Substitutions in a nanobody against methyltransferase E

The binder, a nanobody, covers a largely helical surface of ribosomal RNA large subunit methyltransferase E from Syntrophobacter fumaroxidans. The surface combines aromatic and charged side chains from near the N-terminus with neighbouring loops. All structures and effects described here come from a structural model: they are plausible predictions, unverified by experiment.

Target sequence: MSYTVRDHYFHKAKKEHYLARAVYKLQEIQDRYKILKPGNRVLDLGAAPGSWMQFAREIVGPSGLVVGVDLKGVEHRFPEGVVVLQGDVTDPELARSLSVEHGPFDVVLSDMAPSTSGIRVADSARSALLFESALEMARSALRPGGHFVAKLFQGAEFHVLLQAVKRDFEWVKVTKPDASRKQSKEIYVIGMRLRKS

Starting nanobody: QVQLQESGGGLVQAGGSLRLSCAASGTRVSIDPTGWYRQAPGKEREFVAAIYFFDSTDYADSVKGRFTISRDNAKNTVYLQMNSLKPEDTAVYYCAVLHYLPRTGEHEPYWGQGTQVTVSS

The predicted pose of the binder on its target:
């Protein structure tokens, strides 16, 4: 009997899935690499609509902290241990305040992407700028031994950015989650264990 | 390999309470939409309650105010607390999940085996 496939439950579930689609990408990364752990302090860059923050909070639990930052507001209500900030992650004052008020972090996450123009070279260049901003935040906000995960659109900048992550982290992986659309140029760069320096 | 196992059904007097449990494997109840349906003898399966990723909930009008859906993510389990039970609540209750398949981009419905709830007058 499949009567329920077309009911209100199914329609609402599909709508909620669209809003939360990004969470399955982080779930695949977490299942494979275990970057988040109970008690962790997590910084989520480009957090709206909040699906990564909610997933991270589930993993880190009530003893952890999740801080989300996005240019857009996040309207979803979260349990205790979640801080939502509206701001620009490229602003040095915001970066300083995050480190002072909430750092050091165990994990920095970024799902930031430009609004797509449809021009691949321009979109990959904008993605690279956002990735660089996320990496700079990770350098200043992560504790030694912390982890970094960030989206990047494949493009001319890939090799240089990958080498930058390899200089900063002991282990580096690149993955394309199954939840990513096949025609998408997005990949995720995972830096594990920030080097002491 | 999604598997759902219901428990907690039984016989109860009208006005009583029962708590149903649905233990899941192969899916995360914290992420995939999960809910309860029921089927009374001679009737079609009908929606009872659902809980979604962002913790929103829905209830059928016939159970609203009496039934509460909840979940324990650590145990990967969804609950249905049924209070003020009526004879018309008598049915087989099924746990359901809409499991996301990343490669197809679709949710697929999966069902448990069901648990009988009988409310005597």
């Amino acid at each position: 009997m499949s009567y329920t496939v077309r009911d209100h439950y199914f329609h609402k579930a599909k709508k909620e899935h669209y809003l939360a689609r990004a969470v399955y990408k982080l779930q695949e990364i977490q299942d494979r690499y275990k970057i988040l752990k109970p008690g962790n302090r997590v910084l989520d860059l480009g957090a709206a609509p909040g699906s990564w923050m909610q997933f991270a909070r589930e993993i880190v639990g009530p003893s952890g902290l999740v801080v989300g930052v996005d240019l857009k507001g996040v309207e979803h209500r979260f349990p205790e241990g979640v801080v939502v900030l509206q701001g620009d992650v490229t602003d040095p004052e915001l970066a300083r305040s995050l480190s002072v008020e909430h750092g050091p972090f165990d994990v920095v996450l970024s799902d930031m992407a430009p609004s797509t123009s449809g021009i691949r070279v321009a979109d990959s260049a904008r993605s690279a700028l956002l990735f660089e901003s996320a990496l700079e935040m990770a350098r200043s906000a992560l504790r030694p031994g912390g982890h970094f995960v960030a989206k990047l659109f494949q493009g001319a900048e890939f090799h240089v950015l990958l080498q930058a992550v390899k200089r900063d982290f002991e282990w580096v992986k690149v993955t394309k989650p199954d939840a990513s659309r096949k025609q998408s140029k997005e990949i995720y760069v995972i830096g594990m264990r920030l080097r002491k320096s | 390999q999604v598997q759902l196992q219901e428990s907690g059904g039984g016989l109860v007097q009208a006005g009583g309470s029962l708590r149903l449990s649905c233990a899941a494997s192969g899916t995360r109840v914290s992420i995939d939409p999960t809910g309860w349906y029921r089927q009374a003898p001679g009737k079609e399966r009908e929606f009872v309650a659902a809980i979604y990723f962002f913790d929103s909930t829905d209830y059928a009008d016939s159970v609203k105010g009496r039934f509460t859906i909840s979940r324990d993510n650590a145990k990967n389990t969804v609950y249905l607390q049924m209070n003020s039970l009526k004879p018309e609540d008598t049915a087989v209750y099924y746990c359901a999940v809409l499991h996301y398949l990343p490669r197809t981009g679709e949710h697929e419905p999966y069902w448990g085996q069901g648990t009988q709830v009988t409310v005597s007058s």

Numbering runs sequentially along each chain and follows no antibody scheme. Target residues are labelled as such; all others are the binder's. Each mutant is built on and compared with the parent, the best design up to that point.

1. Q: Is D32N/D58E/L98G predicted to bind the target more firmly than the parent does? A: No, less firmly. In the parent, D32 in CDR1 hydrogen-bonds to target Y24, D58 in CDR2 forms a salt bridge with target K12, and L98 in CDR3 rests against target Y9 and F10. The mutant cannot be placed reliably. Glycine removes a hydrophobic side chain and asparagine removes a charge, so either could contribute.

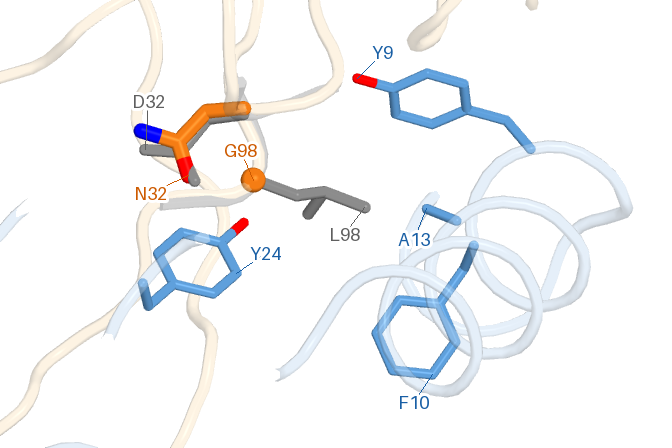
L98G and D32N overlaid on the parent's pose near target Y9, F10 and Y24, with old side chains gray, new ones orange and target residues blue. In every panel, a dashed line is a polar contact in that particular model; the text follows the consensus of the predictions, so the two can differ.

2. Q: Does D58E/G105Q weaken the predicted hold on the target? A: No, the modelled hold becomes firmer, and this mutant becomes the parent. The longer E58 trades the salt bridge for a hydrogen bond to target H11 and packing against target K12. In CDR3, where G105 makes no lasting contact, Q105 hydrogen-bonds to the backbone of target D178 and S180. Added reach plausibly helps at both sites, though their contributions cannot be separated.

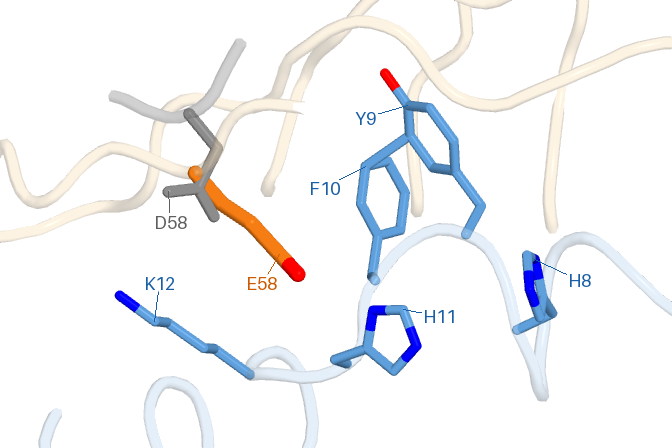
D58E beside target H11 and K12.

3. Q: Does T34V/H107S reduce predicted binding? A: Yes, greatly. T34 in CDR1 only grazes target Y9 and F10, while H107 in CDR3 lies against target H17. The substitutions remove a hydroxyl and a ring, respectively, but without a dependable pose for the mutant, the contacts do not explain the loss.

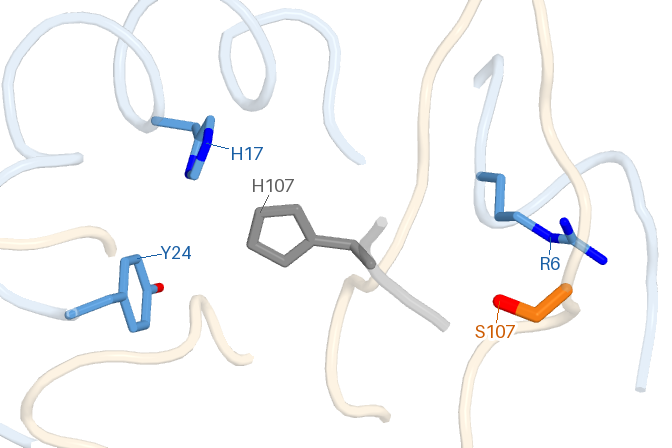
H107S overlaid on the parent's pose near target R6, H17 and Y24.

4. Q: What is the expected affinity change for I31Y/F53Y? A: A large decrease. I31 in CDR1 nestles against target Y24, Q27 and F55. F53 in CDR2 packs against target A20, V23, S51 and Q54, and makes a backbone hydrogen bond to the last of these. No convincing pose emerges. Both replacements are larger and more polar, which may suit these close contacts poorly.

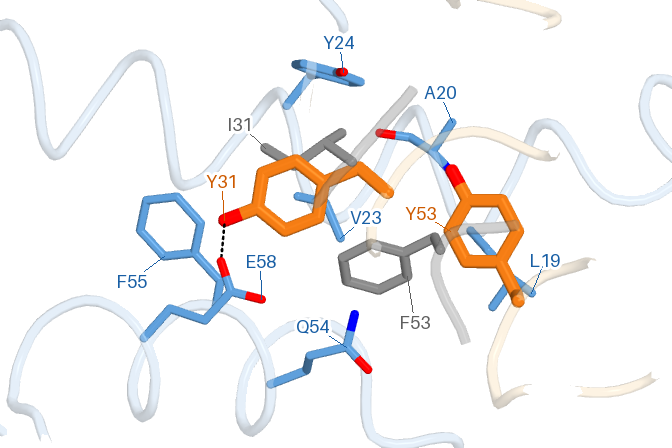
I31Y and F53Y among target A20, V23, Y24, Q54 and F55.

5. Q: Is P102N/P109W expected to bind more firmly than the parent? A: No, far less firmly. These CDR3 prolines lie against the target, P102 at its D178 and P109 at its R6. The mutant's placement is uncertain. Replacing both could loosen the loop, or tryptophan could be too bulky.

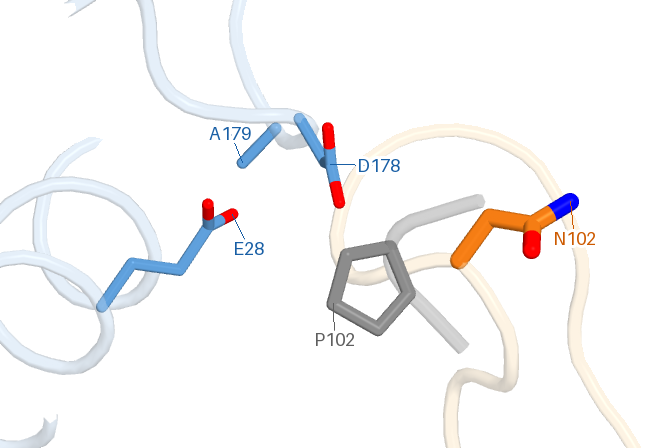
P102N overlaid on the parent's pose beside target D178 and A179.

6. Q: Does D32N/L98G/P109L loosen the modelled hold? A: Yes, severely. In the parent, D32 bonds to target Y24, L98 touches target F10 and P109 touches target R6. The model finds no trustworthy pose. D32N and L98G also occur in mutant 1, which casts suspicion on that pair and leaves the effect of P109L open.

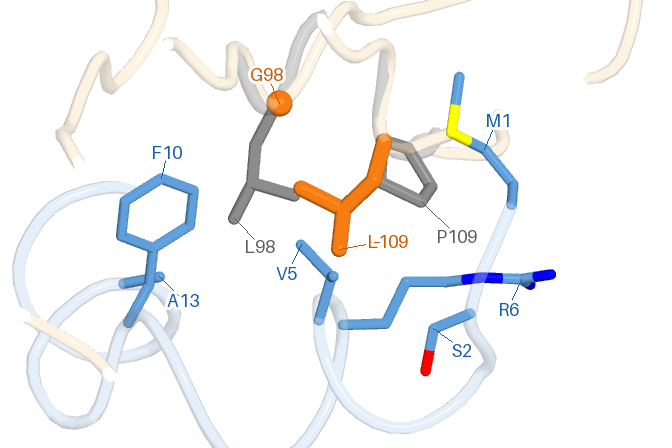
P109L and L98G overlaid on the parent's pose near target R6, F10 and A13.

7. Q: Does T34A/F53Y/Y110T lower predicted binding? A: Yes, sharply. T34 only brushes the target and Y110 in CDR3 has no persistent contact, whereas F53 is well embedded beside target A20 and V23. With the mutant's pose unresolved, the hydroxyl added at 53 is a reasonable suspect, as in mutant 4, but changes to the binder's own packing could also matter.

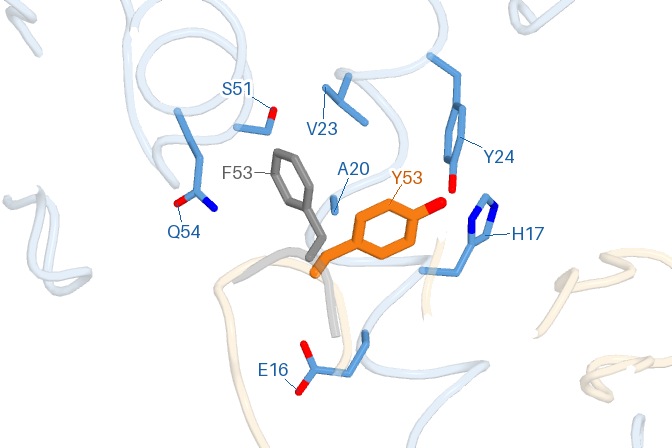
F53Y overlaid on the parent's pose near target A20, V23, S51 and Q54.

8. Q: What affinity change is expected for Y52F/D55Y? A: A decrease. Both sites are in CDR2. F52 keeps the tyrosine's packing against target K12, A13 and E16, but touches target Y9 in place of F10. Y55 hydrogen-bonds to target E58, where D55 merely skims target Q54 and H76. These contacts do not readily explain the decline, and they show that a new hydrogen bond need not mean a better design.

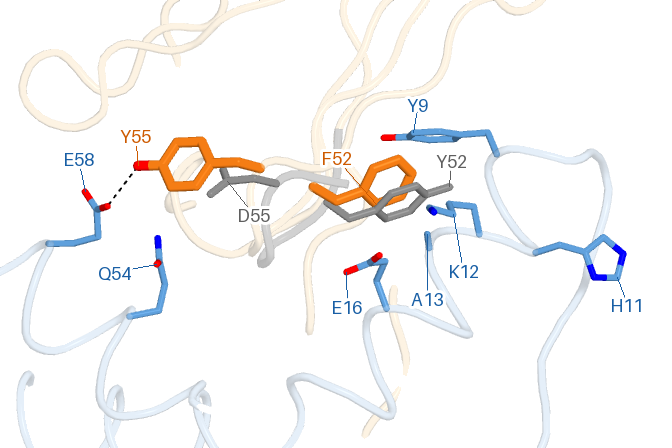
Y52F and D55Y with target K12, A13, E16 and E58.

9. Q: Is Y100F/E106K/H107S predicted to grip the target more firmly than the parent does? A: Yes, more firmly, and all three CDR3 substitutions are carried forward. Y100 contacts target H17 and Y24; F100 keeps these and adds target A20, R21 and A179. Losing the hydroxyl may let the ring settle further in. S107 replaces packing on target H17 with a hydrogen bond, while K106 only grazes that residue, which E106 does not steadily reach. H107S also appears in mutant 3, so its value may depend on its companions.

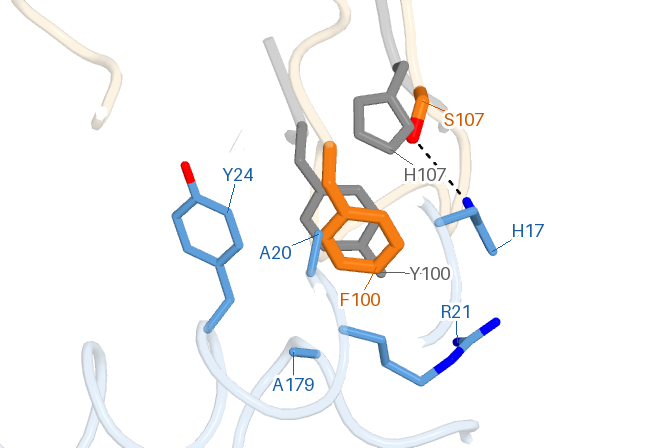
Y100F and H107S near target H17, A20, R21, Y24 and A179.

10. Q: Does F100Y/S107H weaken the computed hold? A: Yes, by a wide margin. Y100 retains only target Y24 from the phenylalanine's broad set of partners. H107 packs on target H17 and hydrogen-bonds to target Y24, giving up the serine's bond to target H17. Because K106 remains, it cannot account for the previous gain by itself. F100, S107 or their combination appears to be needed.

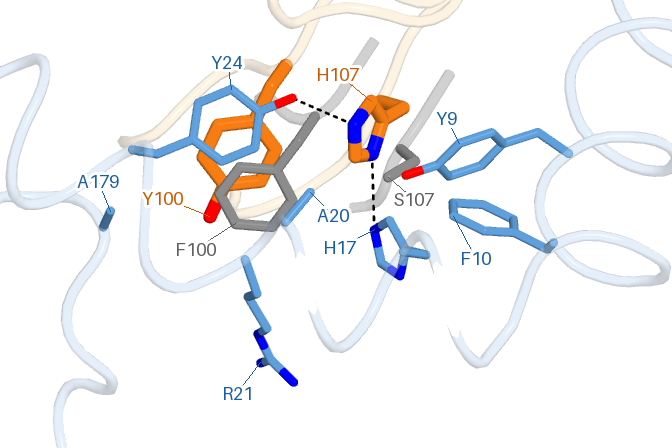
F100Y and S107H near target H17, A20, R21 and Y24.

11. Q: Does T34V/P109L reduce modelled binding? A: No, predicted binding increases, and this mutant becomes the parent. V34, like T34, makes only glancing contact with target F10. P109 has no stable contact in the previous parent, whereas L109 packs against target Y9 and F10. Leucine against aromatic rings is the likelier source of the gain, although it is not tested alone. Both substitutions occur in earlier, poorer mutants, so context evidently matters.

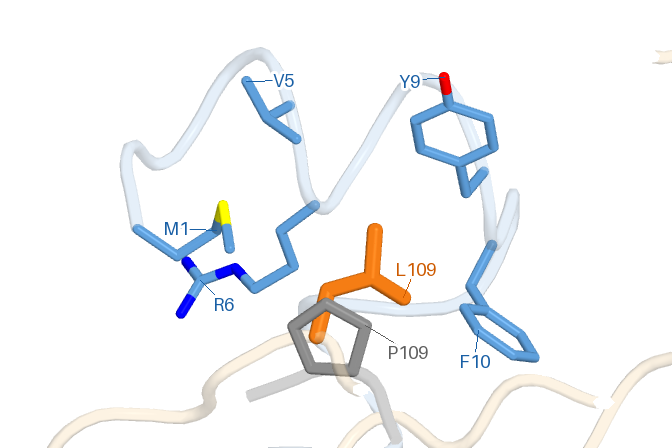
P109L beside target Y9 and F10.

12. Q: What is the expected affinity change for P33K/E108D? A: A steep decrease. P33 in CDR1 sits against target F10 and E16, while E108 in CDR3 has no regular partner. Lysine might seem suited to a nearby glutamate, but the mutant yields no reliable pose. Replacing a compact, rigid ring with a long charged chain may disrupt the packing on target F10.

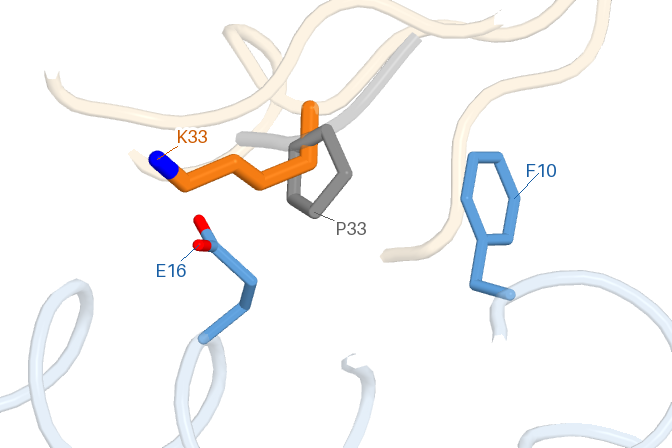
P33K overlaid on the parent's pose beside target F10 and E16.

13. Q: Is R28I/S30Y/L98M expected to hold the target more firmly than the parent does? A: No, much less firmly. The binder adopts a different pose. In CDR1, I28 loses the arginine's hydrogen bond and packing with target Q27, and Y30 loses the serine's light touch on target E58. M98 meets target V121 and A122, whereas L98 lies on target R6, F10 and A13. Which substitution drives the move is unclear.

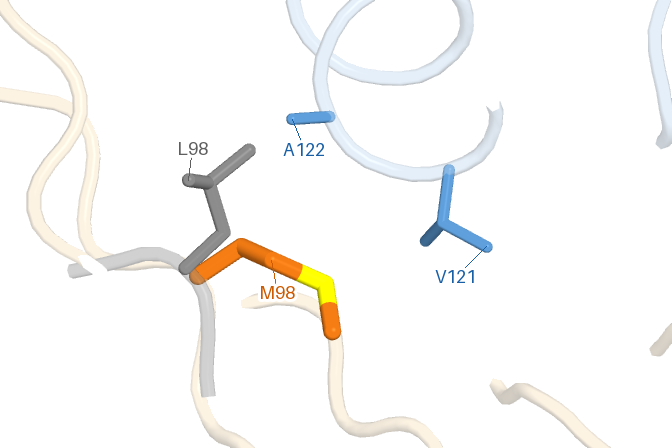
L98M near target V121 and A122, with the parent laid onto the new pose.

14. Q: Does S56K/L101R diminish the predicted hold? A: No, the modelled hold is about the same, and the parent is kept. S56 in CDR2 hydrogen-bonds to target K12, which K56 scarcely touches. Neither leucine nor arginine at 101 in CDR3 engages the target consistently. The serine's bond therefore seems dispensable, and both positions appear to tolerate a positive charge.

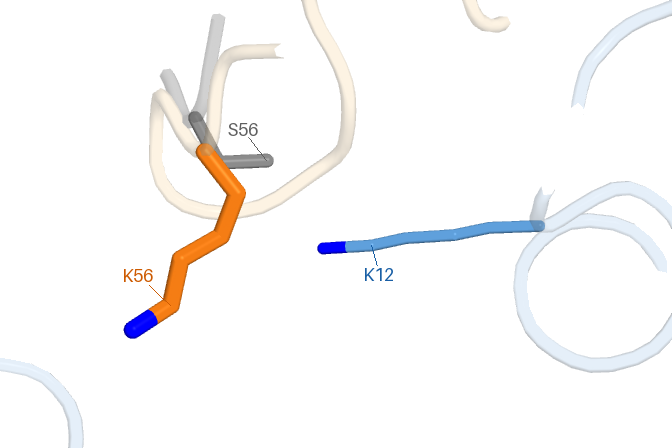
S56K beside target K12.

15. Q: Does D32N/L98D reduce computed binding? A: Yes, heavily. The parent's D32 both packs against and hydrogen-bonds to target Y24, and L98 covers target R6, F10 and A13. The mutant has no credible pose. Aspartate at 98 would put a charge against the nonpolar target F10 and A13, a cost that nearby target R6 may not repay. D32N could contribute too.

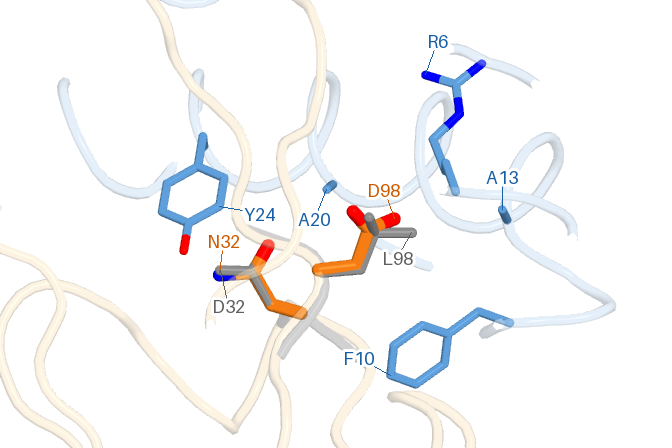
L98D and D32N overlaid on the parent's pose near target R6, F10, A13 and Y24.

16. Q: What affinity change is expected for T27N/Y52F? A: A large decrease. In CDR1, N27 loses the threonine's faint contact with target Y24. F52 still packs on target K12 and E16 and adds target A13, but loses target F10 and the tyrosine's hydrogen bond to the backbone of target H11. The pose shifts, and framework Y37 loses its bond to the backbone of target Y9. Together with mutant 8, this suggests that the hydroxyl at 52 helps seat the binder.

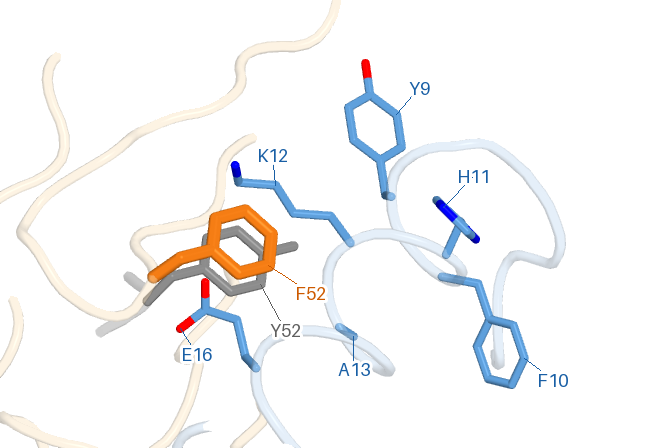
Y52F among target F10, H11, K12, A13 and E16.

17. Q: Is D32N/F53I predicted to bind more firmly than the parent? A: No, far less firmly. D32 engages target Y24, while F53 packs against target L19, V23, S51 and Q54 and makes a backbone hydrogen bond to target E16. The mutant cannot be positioned with confidence. Isoleucine is hydrophobic but may not fill the space of a flat ring. Once again, D32N prevents a clean attribution.

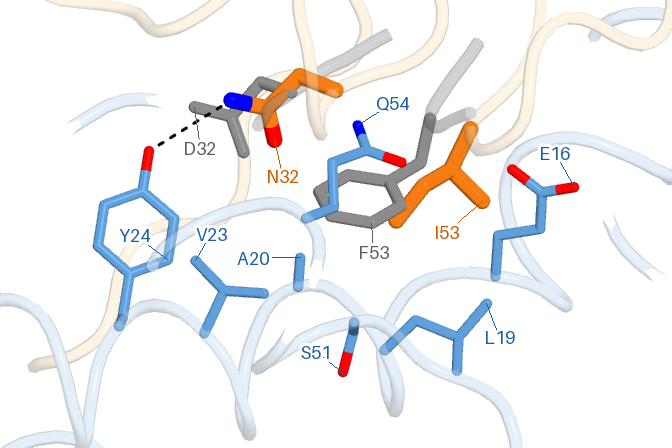
F53I and D32N near target L19, V23, Y24, S51 and Q54.

18. Q: Does L98F/E108Y weaken the modelled hold? A: Yes, greatly. L98 fits against target R6, F10 and A13, and E108 makes no lasting contact. No dependable pose is found for the mutant. Phenylalanine may crowd a site that fits leucine, though an effect of tyrosine at 108 on the loop cannot be excluded.

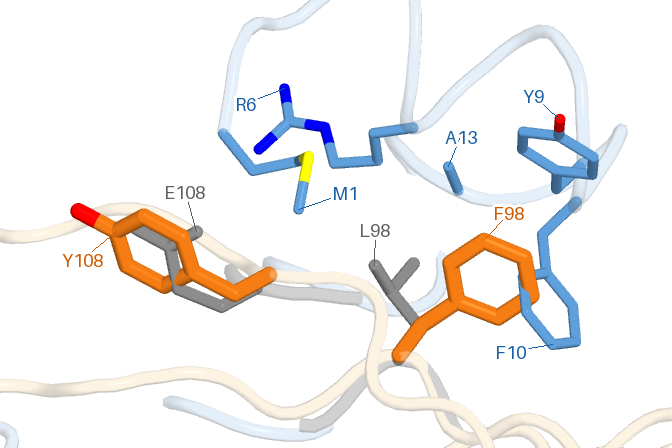
L98F and E108Y overlaid on the parent's pose near target R6, Y9, F10 and A13.

The best design is mutant 11, which carries T34V, D58E, Y100F, G105Q, E106K, H107S and P109L. It is predicted to bind far better than the starting nanobody, with moderate confidence in the modelled interface.

Final nanobody: QVQLQESGGGLVQAGGSLRLSCAASGTRVSIDPVGWYRQAPGKEREFVAAIYFFDSTEYADSVKGRFTISRDNAKNTVYLQMNSLKPEDTAVYYCAVLHFLPRTQKSELYWGQGTQVTVSS

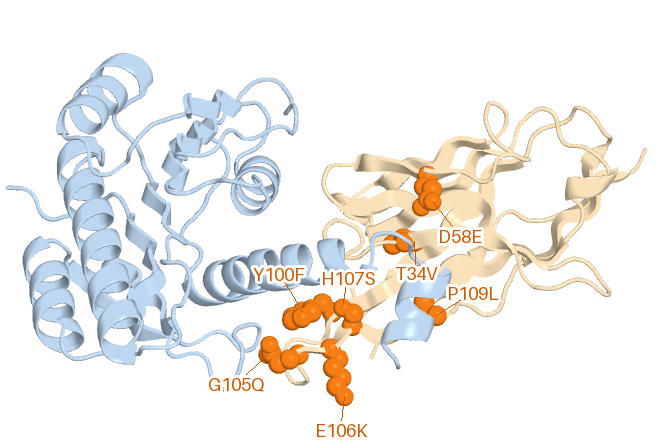
The final complex, with the target pale blue, the binder pale orange and side chains that differ from the start as orange spheres.

The predictions favor nonpolar cover for target Y9 and F10, supplied chiefly by P33, Y37, L98, L109 and W111. They also favor phenylalanine at 100, among target H17, A20, R21, Y24 and A179, paired with a small hydrogen-bonding serine at 107. I31 packs on target A20, V23 and Y24, while the rings of F53 and F54 cover the area around target L19, S51 and Q54.

Around this packing, the favored polar side chains are aspartate at 32 for target Y24, tyrosine at 52 and glutamate at 58 for target H11, and glutamine at 105 for the backbone of target D178 and S180. Positions 56 and 101 look permissive.

The predictions argue against removing the charge at 32, placing lysine at 33, dropping the hydroxyl at 52, replacing F53 with tyrosine or isoleucine, exchanging L98 for a smaller, charged, more flexible or bulkier residue, and restoring Y100 and H107 together. Because every mutant combines substitutions, these preferences for individual positions remain inferences.